# Mutating a nanobody against ribosome-binding factor A

The starting design was a 123-residue nanobody (VHH) directed at ribosome-binding factor A from Clostridia. All structures and affinity changes described here are computed predictions, untested by experiment.

Target sequence: MAVIESEFKKALSEVISEMKDPRISGMTSVTRIEISRDLSCAKAYISVYDDEKKKKSTFETLAHAEHFIKNEIGSKISIRRLPEIRFIPDYSIEYGSRINELLKKV

Starting nanobody: QVQLVETGGGLVQAGGSLRLSCVASGGNFILIAMGWFRQAPGKERDFVAGINWNSGGTYYQDSVKGRFTISRDNAKNTVYLQMNSLKPEDTAVYYCKAVYTRPSRPSELNAVWGRGTLVTVSS

Here is the predicted structure of the unmutated complex.
Amino acid sequence: MAVIESEFKKALSEVISEMKDPRISGMTSVTRIEISRDLSCAKAYISVYDDEKKKKSTFETLAHAEHFIKNEIGSKISIRRLPEIRFIPDYSIEYGSRINELLKKV
Amino acid sequence: QVQLVETGGGLVQAGGSLRLSCVASGGNFILIAMGWFRQAPGKERDFVAGINWNSGGTYYQDSVKGRFTISRDNAKNTVYLQMNSLKPEDTAVYYCKAVYTRPSRPSELNAVWGRGTLVTVSS
């Protein structure tokens, strides 16, 4: 699993960088990939270093483009089953060790 | 709707230990963070400990550092609070809180509280 997650992460990073969509922040990074054992689902943790409006447009664009992104990854890596991708904000970058602030705020 | 169920509360003597559990269930959701709060009689609900669901990073209120440990089991959507060296001032209702998002709207944060579990620490 660790090898395939690393390959998926690299492929996803390449696809995002190649999209050239102005709604996606140029400061978008894939920080971590978790793939289920049956390969049905991939959780893609995304860090966006930008204002809140641009963060929102980035995640909405990635979510809407999931099928396109999935197919592009399929052309870059050899994987037994191509998982559905869930894009998840990586709040560890934004909040760091201050998770208490997030829990109090929401 | 997402629901949280706490278990593990009870009566324990000072110096004792308890382990609380909180299970998140209900629908299609993605956990962002979970944590524990407590409310002593006549007091406001206070933050105790929190865990970043992705990284496993933790944060503790100063009064519980070194005595309490928060942990998680990702596969079970469950957060735990191991409470050691309990003191009478730890007596409270302990509430689990989760922050989560939906796959279709990943930037939209939601919160939910559990019903609470009573912890009583006797002298």

Numbering is sequential along each chain, without an antibody scheme, and every mutation is in the nanobody.

The nanobody sat against the target's C-terminal helix. Its A33, V99 and framework residues F37 and F47 gathered around target I99, L103 and K104, while its K97 hydrogen-bonded to the backbone of target L103 and V106. CDR2 reached target R32, Y45 and D90, and CDR3 extended to target F59 on another helix. This design was the first lead, and each new design was built from the current lead and compared with it.

## P106F/A111I

In CDR3, P106 lay against target F59, A63 and F87, and A111 against target V106. Enlarging both was expected to reduce affinity, and the lead was kept. The complex could not be modelled confidently. Crowding or loss of proline's rigidity may have been responsible.

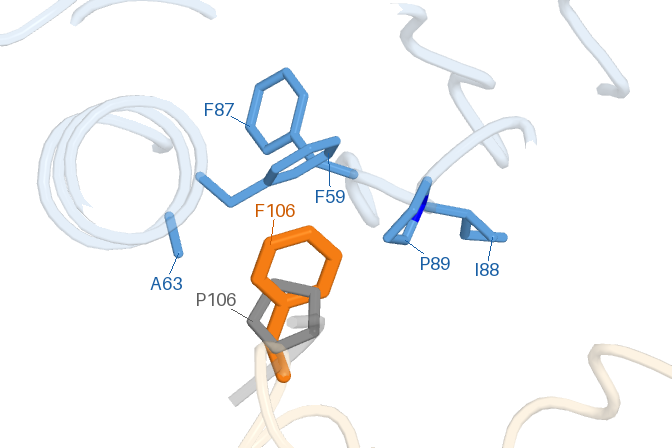
P106F laid onto the earlier pose near target F59, A63 and F87, with the old side chain gray, the new one orange and target residues blue. The close-ups each come from a single predicted structure, whose polar contacts are dashed; the text follows the consensus of the predictions, so the two can differ.

## Y59L/K97Y

Y59 in CDR2 touched target N100, and K97 in CDR3 bonded to the target's terminal backbone. Predicted affinity fell, so neither mutation was retained. No reliable pose emerged. Tyrosine cannot reproduce lysine's charged hydrogen-bond donor, although Y59L may also have contributed.

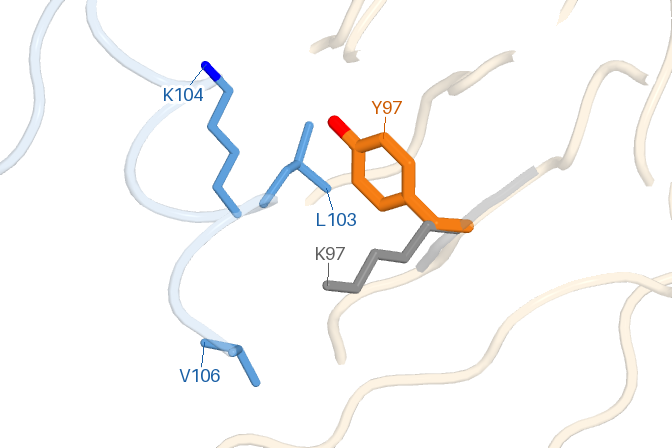
K97Y laid onto the earlier pose beside target L103, K104 and V106.

## G35A/A111V

G35 in CDR1 only grazed target L103, while A111 rested on target V106. The pair was expected to reduce affinity and was dropped. The binding mode became uncertain, perhaps because one or both sites lacked room for extra carbon.

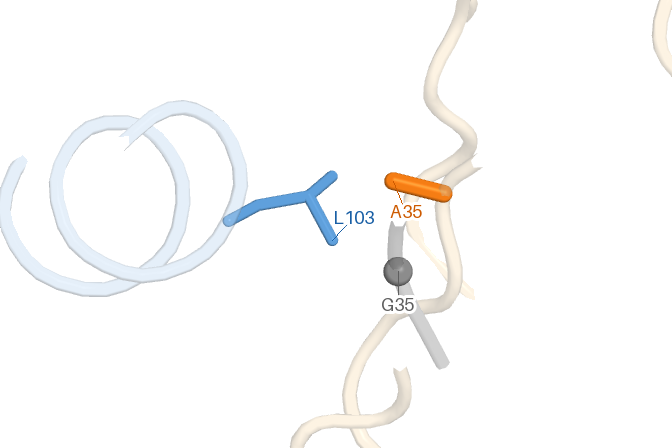
G35A near target L103.

## N52L

N52 in CDR2 contacted target I99. With leucine, expected affinity was essentially unchanged, and the lead stood. L52 touched target S92 as well as I99, but nanobody A33 lost its contact with target I99, possibly offsetting the gain.

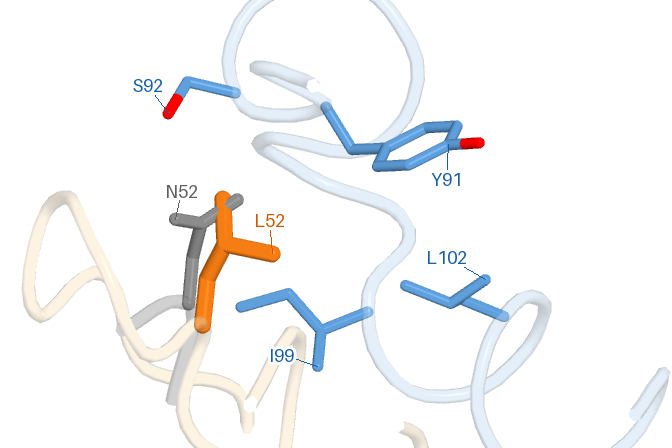
N52L among target Y91, S92, I99 and L102.

## N28G

N28 in CDR1 hydrogen-bonded to target R86. Removing its side chain made little predicted difference, and the mutation was not adopted. G28 had no lasting contact with the target, suggesting that the bond was worth little, as is common where water competes.

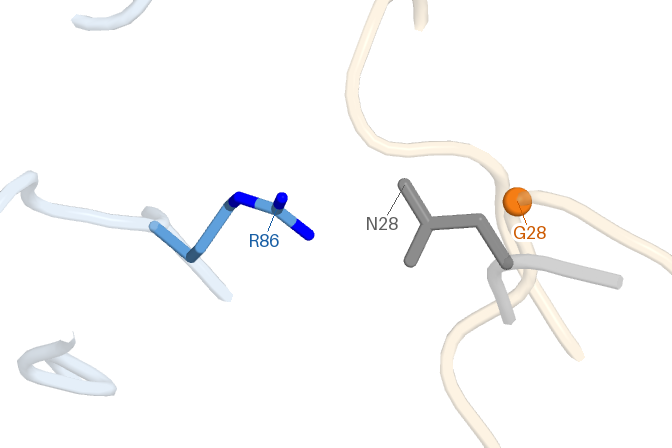
N28G beside target R86.

## S55I

S55 in CDR2 brushed target R32. Isoleucine was expected to leave affinity about level, so the lead remained. I55 reached target S92, but neighboring N54 lost its hydrogen bond to target D90, and the changes may have cancelled.

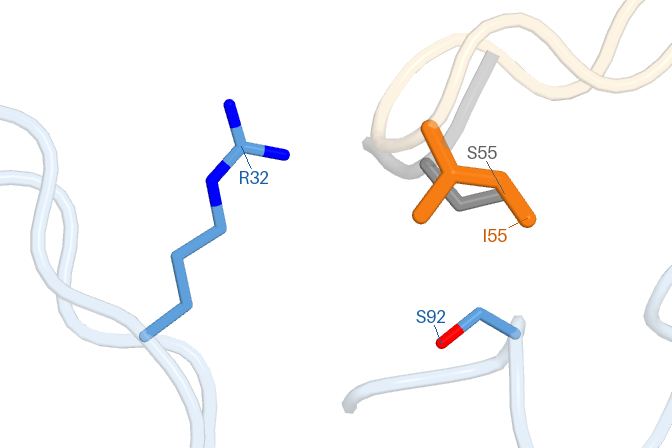
S55I near target R32 and S92.

## G35P/N52R

This design replaced G35, at the edge of target L103, and N52, against target I99. It was expected to reduce affinity and was set aside. No pose could be trusted. Proline can distort a backbone, and arginine would bring charge to a greasy surface, so either could have been at fault.

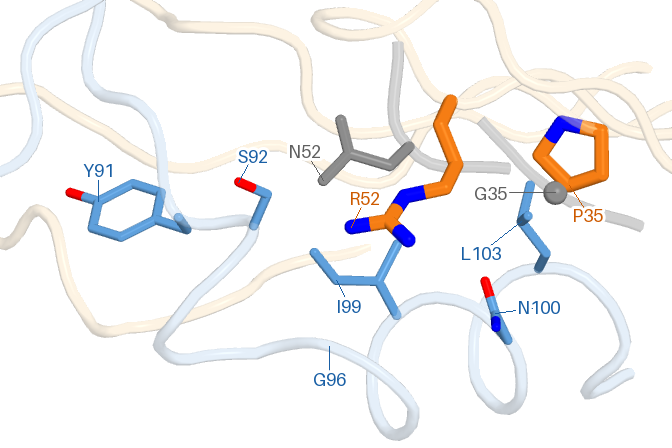
G35P/N52R around target S92, G96, I99 and L103.

## S55V

Valine next replaced S55, which had only skimmed target R32. Predicted affinity held steady, as did the lead. V55 remained at the fringe of that arginine, and the bond from nanobody N54 to target D90 again disappeared, apparently at little cost.

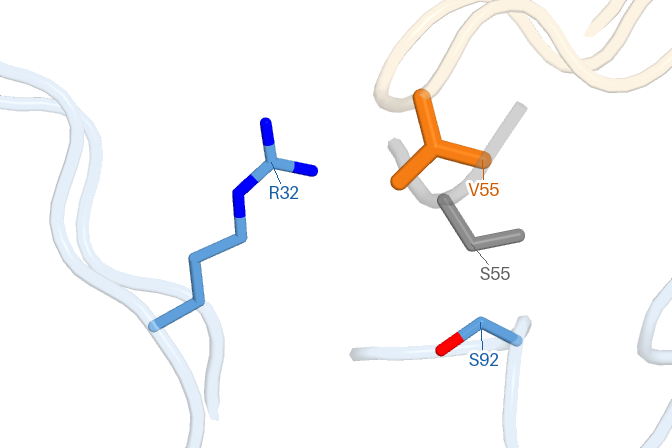
S55V with target R32 and S92.

## L109S

L109 in CDR3 nestled against target Y91 and V106. Serine was expected to reduce affinity and was rejected. The model gave no dependable pose. A small polar group probably could not replace the hydrophobic bulk bridging those target residues.

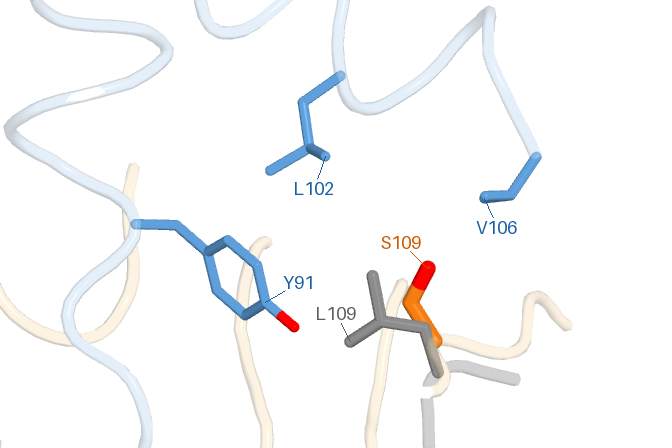
L109S near target Y91, L102 and V106.

## A33G

A33 in CDR1 met target I99 and L103. Deleting its methyl group lowered predicted affinity, so alanine stayed. The pose was no longer well defined. Glycine may have left a gap or made the loop too flexible.

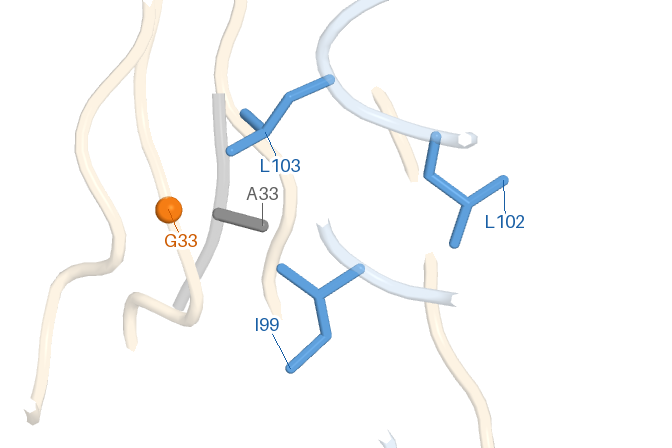
A33G facing target I99, L102 and L103.

## S107W

S107 in CDR3 touched target F59. Tryptophan was expected to enhance affinity, and this design became the current lead. W107 spread across target K56, F59 and E60. Its broad ring probably covered both the phenylalanine and the aliphatic stems of the charged residues. That seemingly outweighed the loss of contacts from nanobody N28 and P103 to target R86, and from nanobody I32 to target Y91.

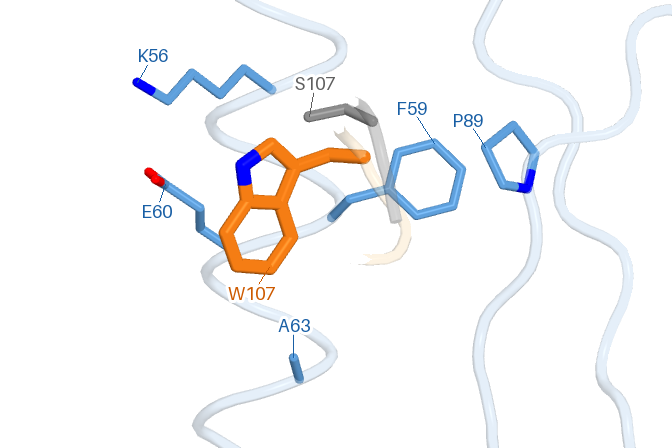
S107W against target K56, F59 and E60.

## N52Y

In the new lead, N52 still contacted target I99. Tyrosine was expected to enhance affinity greatly and was carried forward alongside W107.

Y52 fitted against target S92, G96, I99 and L102 and hydrogen-bonded to the backbone of target G96. Nearby, nanobody I32 regained target Y91, and F47 traded target K104 for I99 and L103. Nanobody A33 lost target L103, and Y59 lost target N100. A ring bearing a hydroxyl probably suited this site because it offers both hydrophobic surface and exposed backbone.

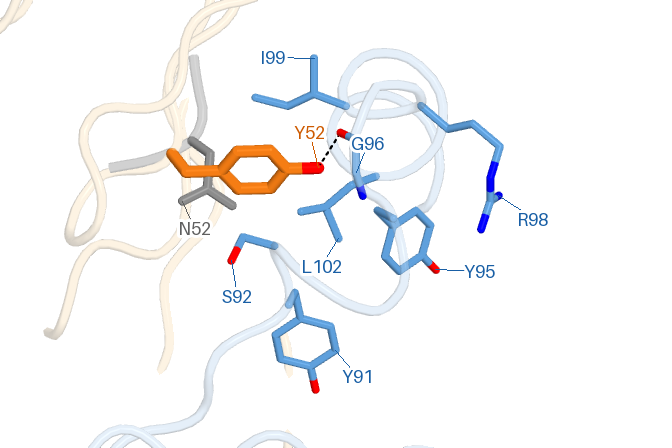
N52Y among target S92, G96, I99 and L102.

## G50T/Y52K

G50 in CDR2 made marginal contact with target I99 and L103, while Y52 occupied the site at target G96. Replacing both was expected to reduce affinity sharply, and the lead was retained. No convincing pose was found. Loss of the ring and added bulk at position 50 were both plausible causes.

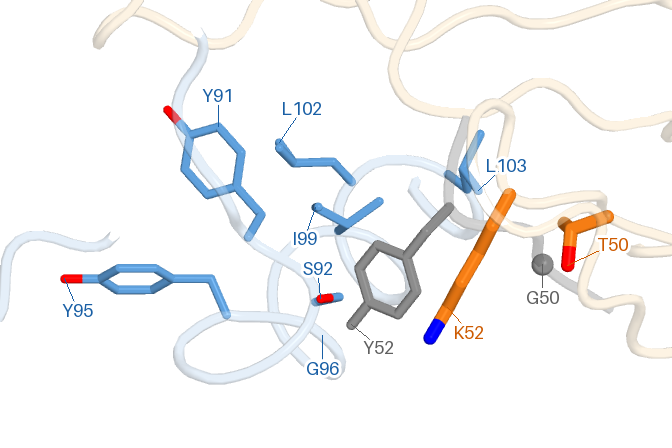
G50T/Y52K near target G96, I99, L102 and L103.

## Y52Q

Here Y52, with its packing and its bond to target G96, was changed alone. Glutamine was expected to reduce affinity, so tyrosine was kept. Q52 touched target S92 and I99 but missed G96 and L102, and the surrounding contacts largely reverted. Since leucine had also failed to improve on asparagine, neither polarity nor hydrophobicity alone appeared sufficient.

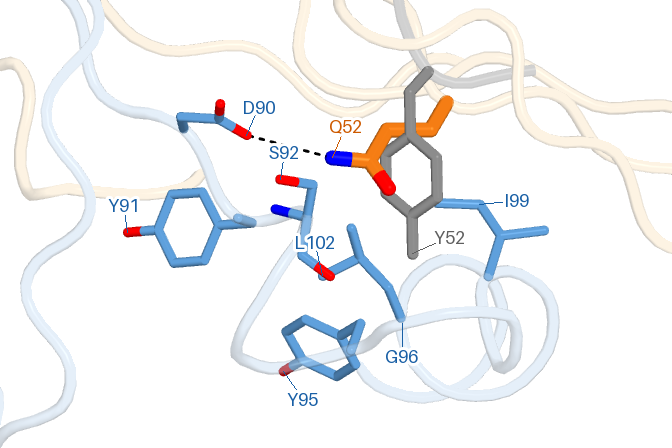
Y52Q near target S92, G96, I99 and L102.

## N54W

N54 in CDR2 lay on target Y45 and made a backbone hydrogen bond to target R32. Tryptophan brought no appreciable change in expected affinity and was not kept. W54 still met target Y45 but lacked the bond, for which its larger surface may have compensated.

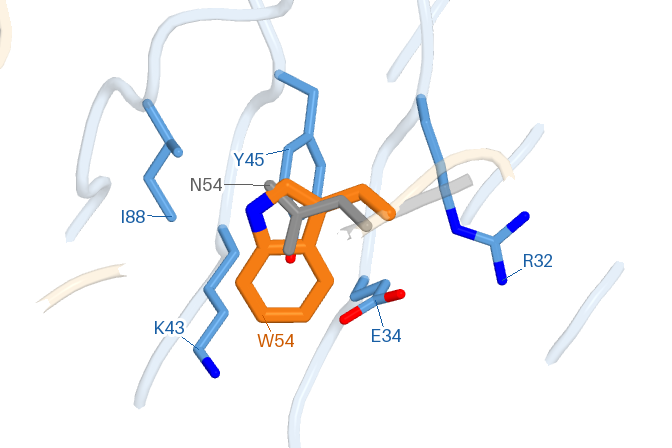
N54W beside target R32 and Y45.

## M34L

M34 in CDR1 was in faint contact with target L103. Leucine was predicted to be neutral, leaving the lead in place. L34 was equally peripheral. Nanobody V99 gained target V106, while W107 lost target K55 and a backbone bond to target Y91, with no evident net effect.

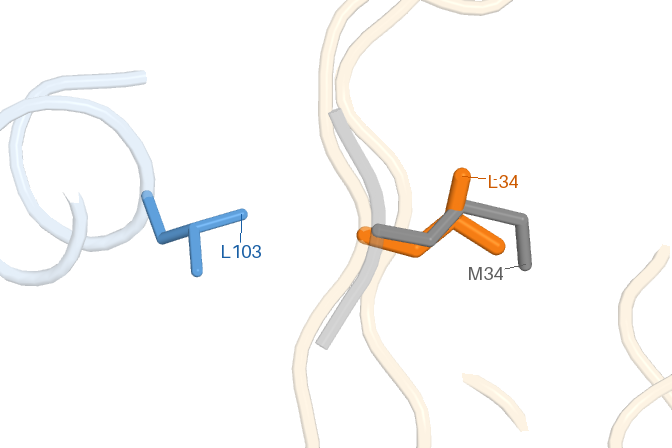
M34L near target L103.

## V99I/A111G

In CDR3, V99 rested on target L103 and A111 on target V106. Together the mutations were expected to enhance affinity, and both entered the lead. Nanobody I99 stayed on target L103, while G111 hardly reached target V106. Nanobody P106 lost target P89, and W107 lost target K55 and its backbone bond to target Y91.

These contacts did not explain the gain. Isoleucine may have filled space better, or glycine may have eased the loop, but neither was tested alone.

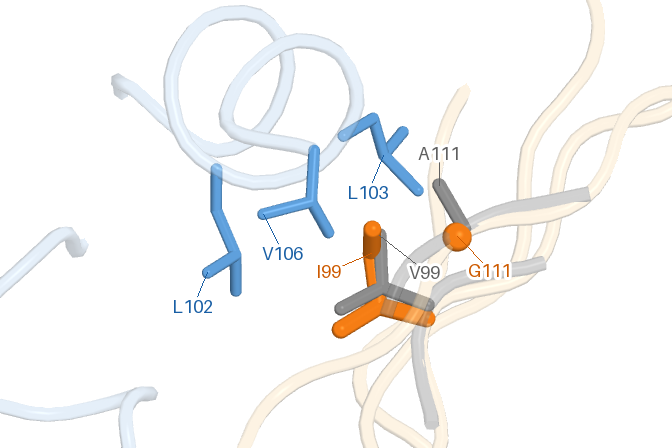
V99I/A111G near target L102, L103 and V106.

## G50L

G50 sat just within reach of target I99 and L103. Leucine was expected to reduce affinity severely and was discarded. L50 contacted target I99, and nanobody I99 gained target L102. However, nanobody F37 lost target K104, F47 lost target N100, and K97 lost its bond to target V106. The side chain probably wedged the helix away, consistent with the result for G50T/Y52K.

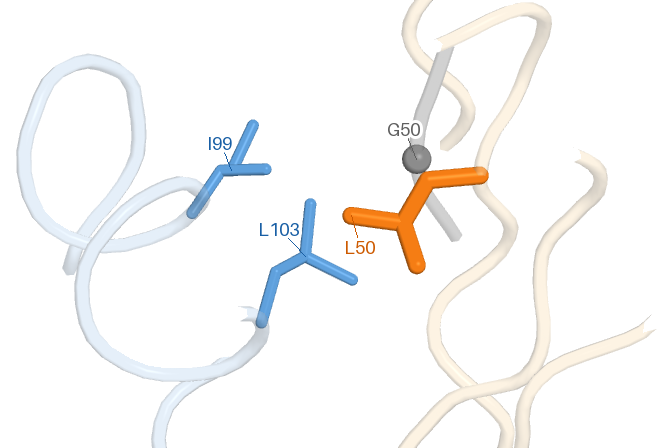
G50L against target I99 and L103.

## P106N

P106 in the current lead lay on target F59. With asparagine, predicted affinity dropped steeply, and proline was retained. The nanobody shifted: N106 formed a backbone-to-backbone hydrogen bond with target T28, and CDR1 moved onto target M27 and Y49. Nanobody I32 left target Y91, and F47 left target I99 and L103. Proline probably helped hold CDR3 in the shape the original site required.

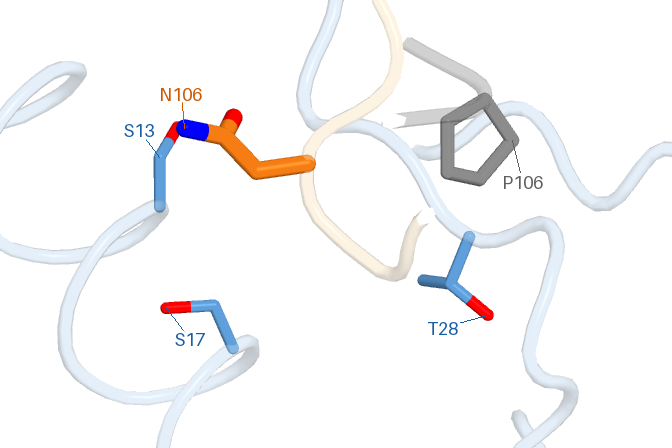
P106N with the earlier nanobody laid onto the new pose, near target S13, S17 and T28.

## The final design

The best design combined N52Y, V99I, S107W and A111G. Its interface was modelled confidently, and it was expected to have much higher affinity than the start, although nanobody R105 lay near the like-charged target K56.

Final nanobody: QVQLVETGGGLVQAGGSLRLSCVASGGNFILIAMGWFRQAPGKERDFVAGIYWNSGGTYYQDSVKGRFTISRDNAKNTVYLQMNSLKPEDTAVYYCKAIYTRPSRPWELNGVWGRGTLVTVSS

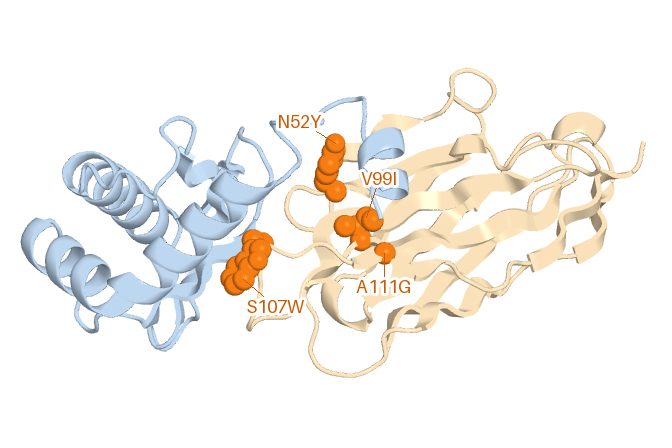
The final complex, with the target pale blue, the nanobody pale orange and the mutated side chains as orange spheres.

## What this target wants

The predictions favor hydrophobic coverage of the target's C-terminal helix by nanobody F37, F47 and I99, with L109 against target Y91. K97 bonds to the terminal backbone, though it was never mutated alone. The clearest preferences are for tyrosine at nanobody position 52, combining packing with a bond to target G96, and for tryptophan at 107 over target F59, next to a rigid P106.

They also favor keeping G50 and A33, and more tentatively G35 and a small residue at 111, where larger side chains appeared only in pairs. Nanobody positions 28, 34, 54 and 55 tolerated the substitutions tried without predicted benefit. The changes to avoid are added bulk where the nanobody closely approaches the helix, and polar replacements for Y52, P106 or L109.